Scientist: A phenylalanine on a loop stands out at this site, near a short helix. The target is a ferredoxin from the Terrabacteria group.

Its sequence is: MLRARVDRQRCIGAGTCITLAPTAFDWLKGEFLKADVVDTGSVDEEQLREAAFSCPTAAIIIEEVEELLPWQLRSSGVKAPRRIMATFMFTDIVNSTNLIEAIGDEAWESVLRWHNEALRGLFNAHRGEEIDNPGDGFFVSFESPDAALACAVAIQRKLTEHRQTAGFAPQIRIGVHGSSASVVGKSLAGKGVHEAARIAAQANGGEILASVETVTGTAFTGSSPKTLTLKGISEPMDVVRVDWK

The starting minibinder is: SYQRIAERVLAEAREFAAEQGLRERTAEKQMRMVRGFLERYRRGKIKTEEALWPAVEALLDSFRP

Colleague: Every structure and binding outcome here is a computed prediction, with no measurement behind it.

Scientist: What do the binder mutations T26->G and S62->W do?

Colleague: They are predicted to weaken binding greatly. T26, in the binder's second helix, rests against target G167. S62, in its third, meets target F168 and forms a backbone-to-backbone hydrogen bond with A169. The mutant has no reliable placement, possibly because tryptophan crowds that pairing.

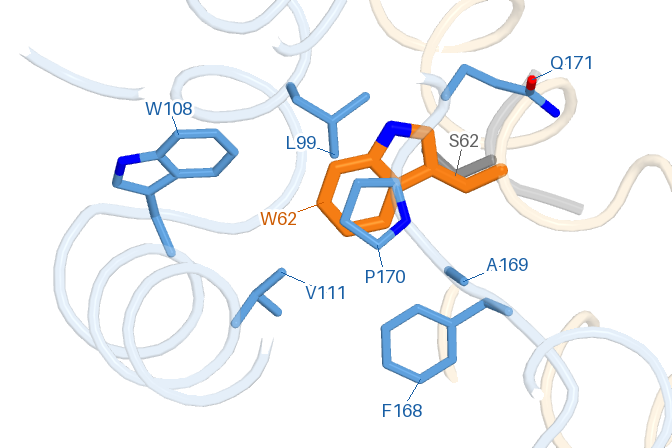
S62->W near target F168 and A169, with the old side chain gray, the new one orange and target residues blue. Dashes in these pictures mark polar contacts in a single prediction; only those that persist from model to model count as bonds in the text.

Scientist: What about K29->M with A58->N?

Colleague: The predicted effect is negative. M29 loses lysine's hydrogen bond to the target's A166 backbone. N58 trades alanine's contacts with target N98 and L99 for V94, N95 and Q171, hydrogen bonding to N95. The binder shifts, and its R40 releases target E101.

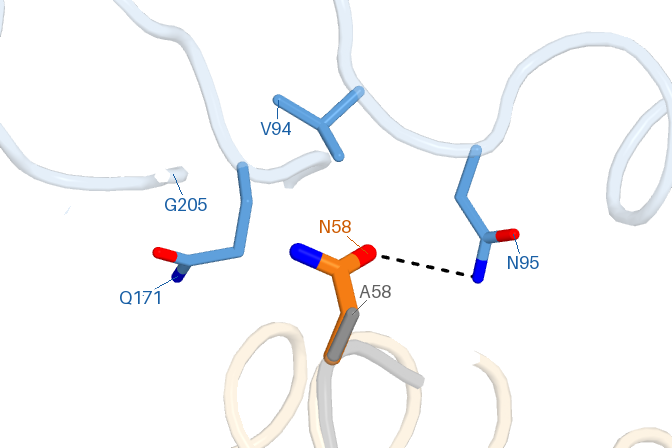
A58->N near target V94, N95 and Q171, with the old binder overlaid on the new pose.

Scientist: And D61->A with F63->A?

Colleague: Predicted binding weakens sharply. Position 61 still bonds to target Q171 through its backbone, but A63 loses the ring that lay against target G167 and F168. That seems the likelier cause, though the mutations come together.

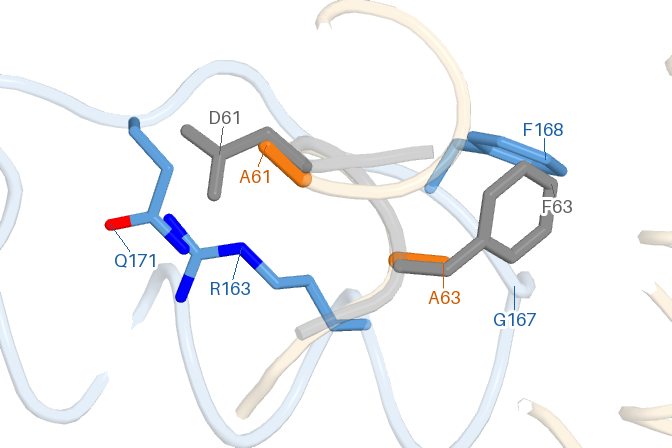
F63->A and D61->A with target G167, F168 and Q171.

Scientist: How do A58->L and S62->D fare?

Colleague: Their predicted effect is strongly negative. A58 sits against target N98 and L99, and S62 against F168, but the mutant's position is uncertain. Added bulk and a charge beside hydrophobic residues may both fit poorly.

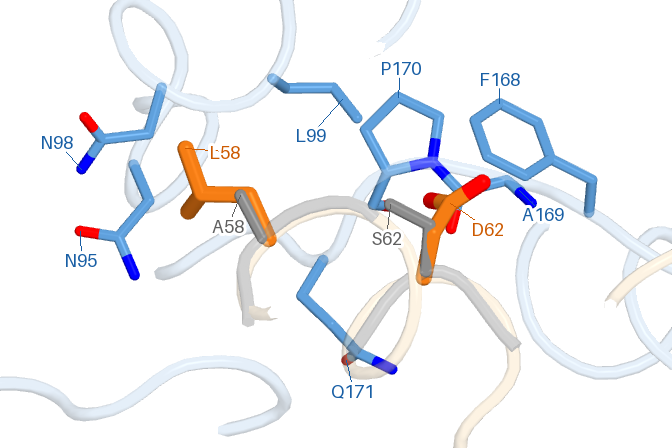
S62->D and A58->L overlaid on the earlier pose, near target N98, L99 and F168.

Scientist: What happens with T26->S and I46->V?

Colleague: This mutant is predicted to strengthen binding and replaces the start as the current lead. S26 only grazes target G167, while V46, in a binder loop, keeps isoleucine's contact with target E101. Binder R40 gains a hydrogen bond to the target's A102 backbone but leaves I103. These changes don't clearly explain the gain.

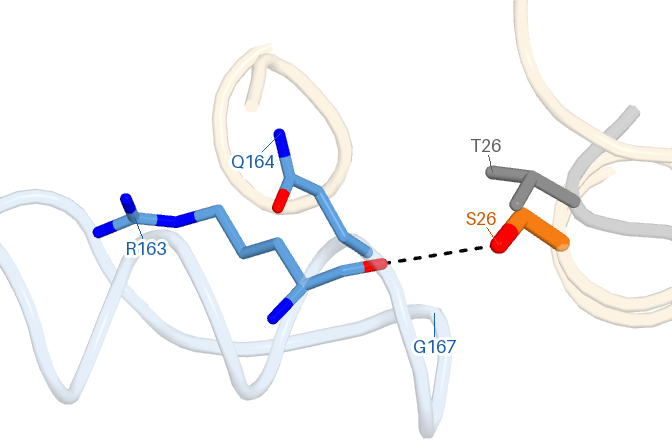
T26->S beside target R163, Q164 and G167.

Scientist: On that lead, what about R64->Y and P65->R?

Colleague: They are predicted to weaken binding severely. In the binder's tail, R64 lies against target Q171 and bonds to it through its own backbone, while P65 skims target T160, R163 and Q164. The mutant has no dependable pose, so the cause is unclear.

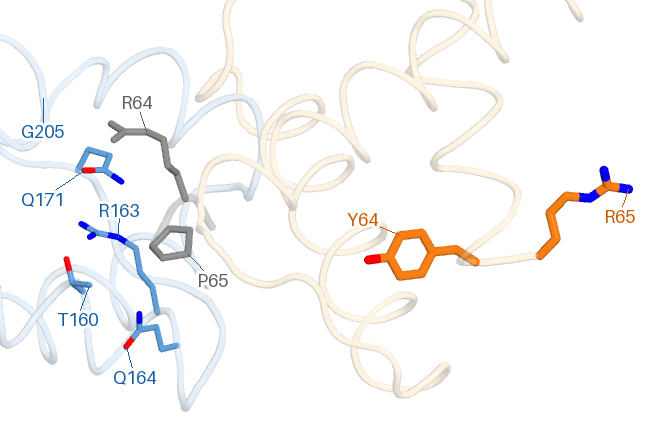
R64->Y and P65->R overlaid on the earlier pose, near target R163, Q164 and Q171.

Scientist: And S26->Y with D61->N?

Colleague: The predicted effect is negative. Y26 makes fuller contact than serine, covering target T165, A166 and G167 and hydrogen bonding to the T165 backbone. N61 keeps the backbone bond to target Q171. The contacts don't account for the decline.

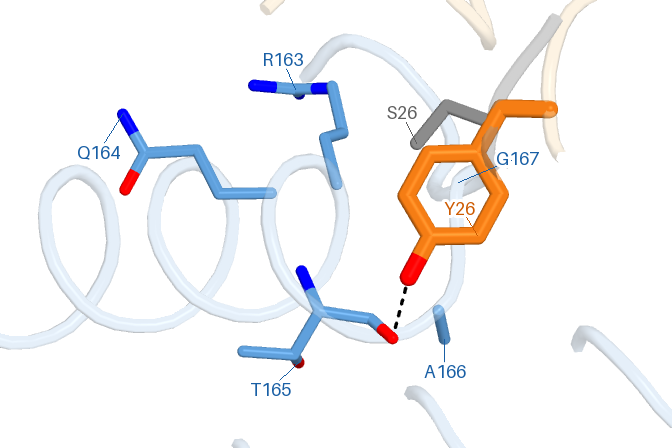
S26->Y beside target T165, A166 and G167.

Scientist: What do M33->Y and P54->Y give?

Colleague: Much weaker predicted binding. Y33 meets target F168 as methionine does, but Y54 hardly reaches target N98, where proline rests. Binder R40 also loses its bond to target A102. The larger rings may disturb how the helices sit.

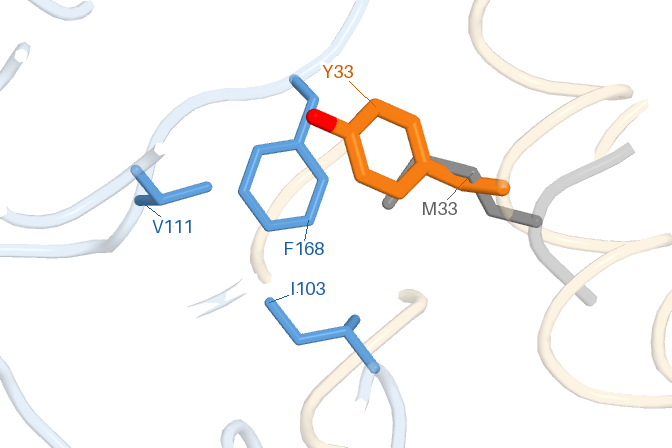
M33->Y with target I103, V111 and F168.

Scientist: Suppose P54->Q accompanies S62->W?

Colleague: The predicted effect is strongly negative. P54 contacts target N98 and S62 pairs with target A169, whereas the mutant cannot be placed reliably. Both mutants containing W62 behave this way, suggesting too little room there.

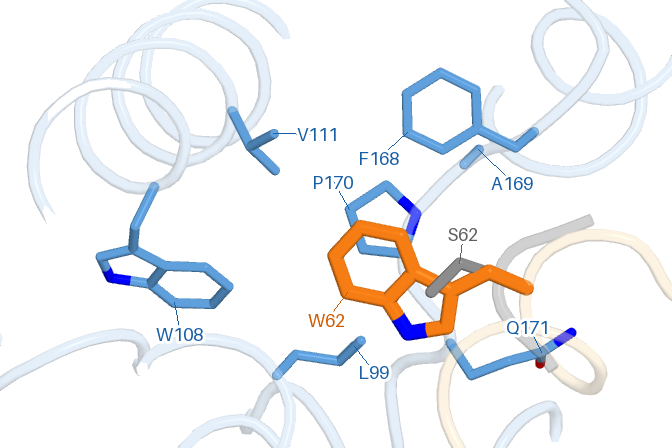
S62->W among target L99, W108, F168 and A169.

Scientist: How about R40->K and A55->N?

Colleague: Binding is predicted to weaken greatly. R40 hydrogen bonds to the target backbone at E101 and A102, which lysine merely brushes. Arginine's broad guanidinium group probably suits the carbonyls at this helix end better. Meanwhile, N55 exchanges alanine's fit against target E101 and A102 for hydrogen bonds to N98 and E101.

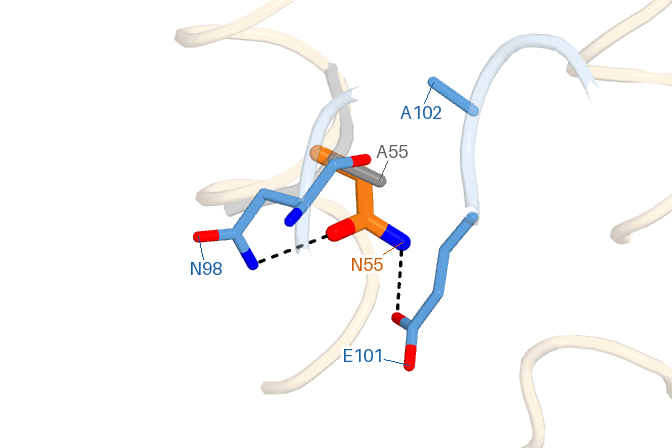
A55->N beside target N98, E101 and A102.

Scientist: And K47->R with F63->L?

Colleague: The predicted effect is large and negative. K47, in a binder loop, scarcely meets target E101, while F63 lies against target G167 and F168. No trustworthy pose emerges for the mutant, but leucine may be a poor substitute for a flat ring.

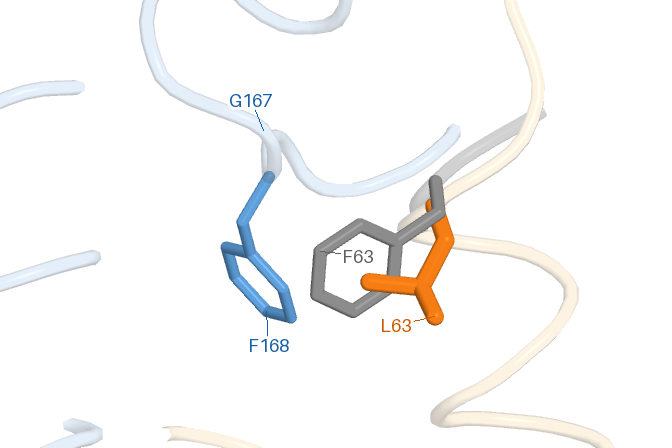
F63->L beside target G167 and F168.

Scientist: What follows from R40->L and F63->N?

Colleague: Predicted binding is far weaker, and the mutant's placement is unresolved. Leucine cannot supply arginine's hydrogen bonds to target E101 and A102, and asparagine lacks the hydrophobic face that meets target F168. Either loss could matter.

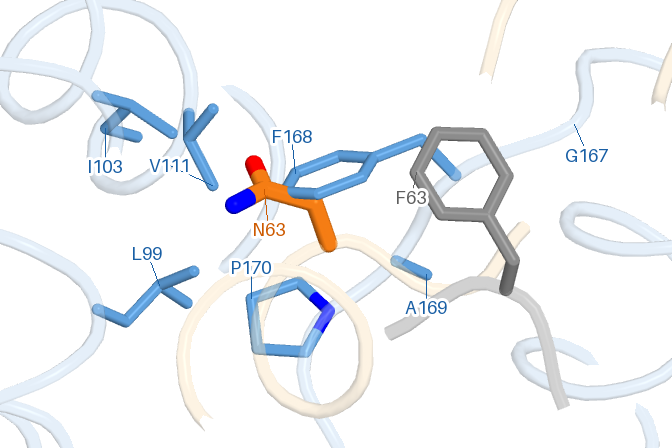
F63->N overlaid on the earlier pose, near target G167, F168 and A169.

Scientist: What about F37->M with R40->N?

Colleague: They are predicted to weaken binding substantially. M37 preserves phenylalanine's contact with target A102, but N40 makes no lasting contact. Asparagine is presumably too short to reach the backbone that arginine binds.

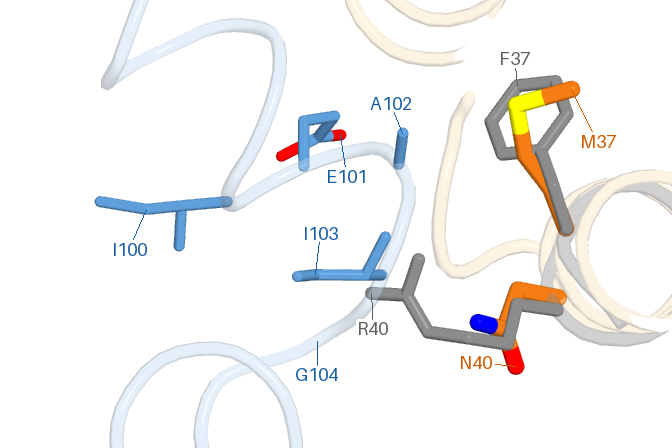
R40->N and F37->M near target E101, A102 and I103.

Scientist: And S26->N with A55->T?

Colleague: The predicted effect is about neutral, so the current lead stays. N26 turns serine's light touch into hydrogen bonds with the target backbone at R163 and Q164. T55 meets target E101 and A102 as alanine does, while binder P54 leaves target N98. Gains and losses may cancel.

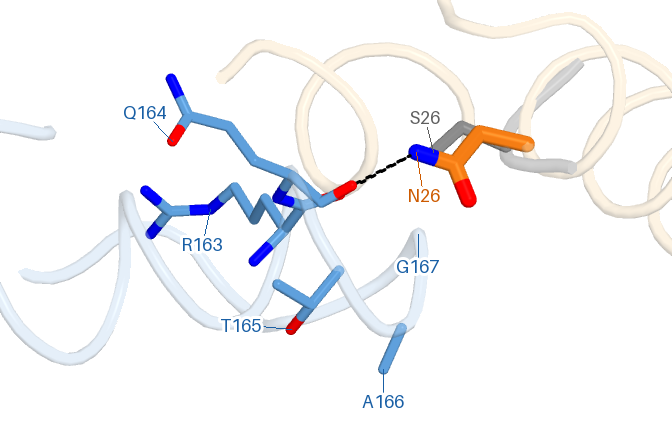
S26->N beside target R163, Q164 and G167.

Scientist: How do E12->R and S62->G compare?

Colleague: Their predicted effect is positive, and both join the current lead. Position 12, in the first helix, has no stable target contact before or after. G62 gives up serine's contact with target F168 but keeps the A169 backbone pairing, and binder R40 and L59 now reach target I103. Glycine may allow closer seating, though its contribution isn't isolated.

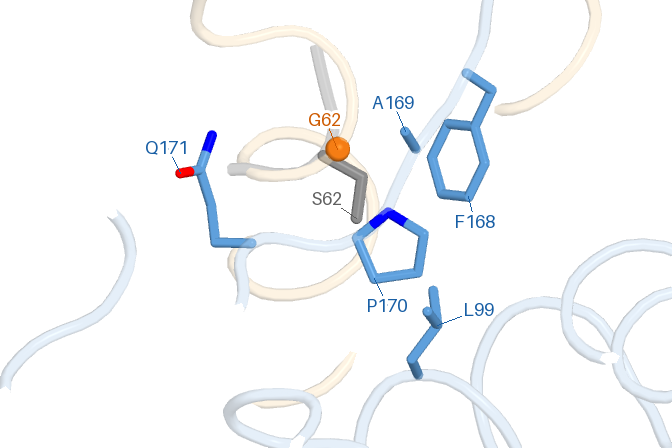
S62->G near target L99, F168 and A169.

Scientist: From there, what do K29->F and G62->I do?

Colleague: They are predicted to weaken binding sharply. F29 lies along target A166, G167 and F168, which lysine only skims in the current lead. I62 keeps the A169 bond and adds contacts including target L99 and F168. However, binder L59 loses target A102 and I103, suggesting that the bulk props the helix away.

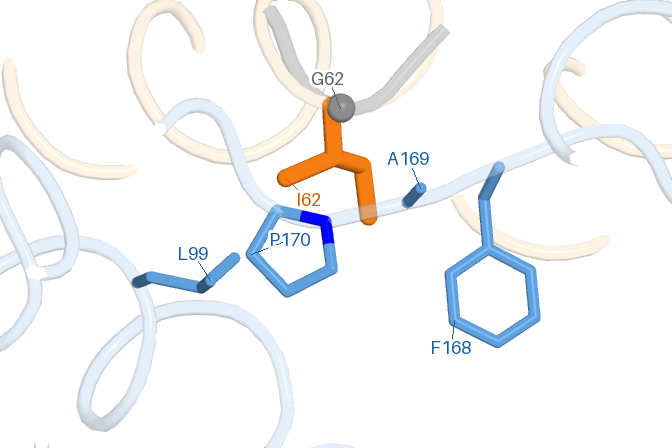
G62->I among target L99, F168, A169 and P170.

Scientist: And S26->I with F37->A?

Colleague: This pair is predicted to strengthen binding and is carried forward. In the preceding lead, S26 bonds to the target backbone at R163 and A166; I26 instead rests on G167. A37 still meets target A102. Binder L59 gains target L99 and F168, and binder R25 bonds to the target's T165 backbone, although R40 loses its A102 bond. Better hydrophobic fit may outweigh the lost bonds.

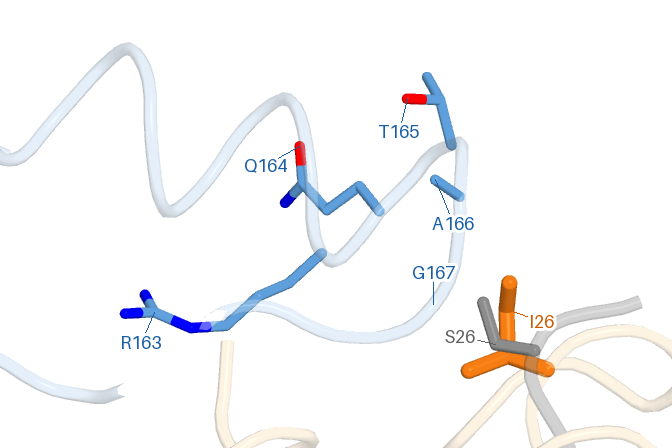
S26->I beside target R163, A166 and G167.

Scientist: Which design ranks highest overall?

Colleague: That mutant, with far stronger predicted binding than the start. It carries E12->R, T26->I, F37->A, I46->V and S62->G.

Its sequence is: SYQRIAERVLARAREFAAEQGLRERIAEKQMRMVRGALERYRRGKVKTEEALWPAVEALLDGFRP

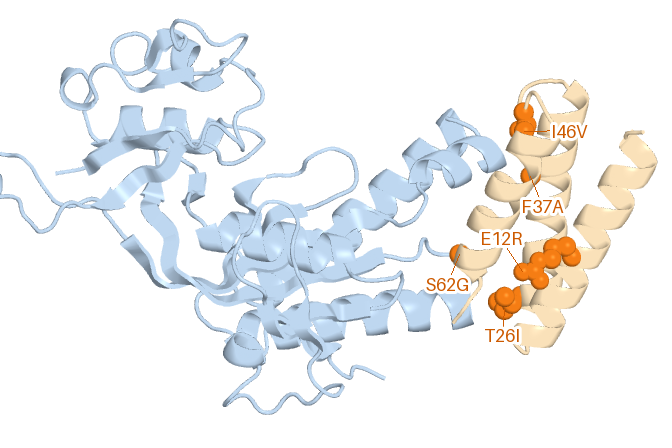
The final complex, with the target pale blue, the binder pale orange and side chains differing from the start as orange spheres.

Scientist: So what does this target want from a binder?

Colleague: The predictions favor hydrophobic side chains around target F168, supplied by binder M33, L59 and an aromatic F63, with I26 against target G167. They also favor hydrogen bonds to the target's backbone: a long arginine at binder position 40 reaching E101, and a tiny residue at 62, preferably glycine, pairing with A169. The binder's backbone at 61 and 64 holds target Q171. Small residues at binder positions 37, 55 and 58 appear to suit the target helix around N98 to A102, with threonine tolerated at 55.

Because the mutations come in pairs, these preferences are inferences. The predictions argue against replacing R40 or F63, placing bulk or charge at 62, enlarging 58, or assuming that added contacts mean stronger binding.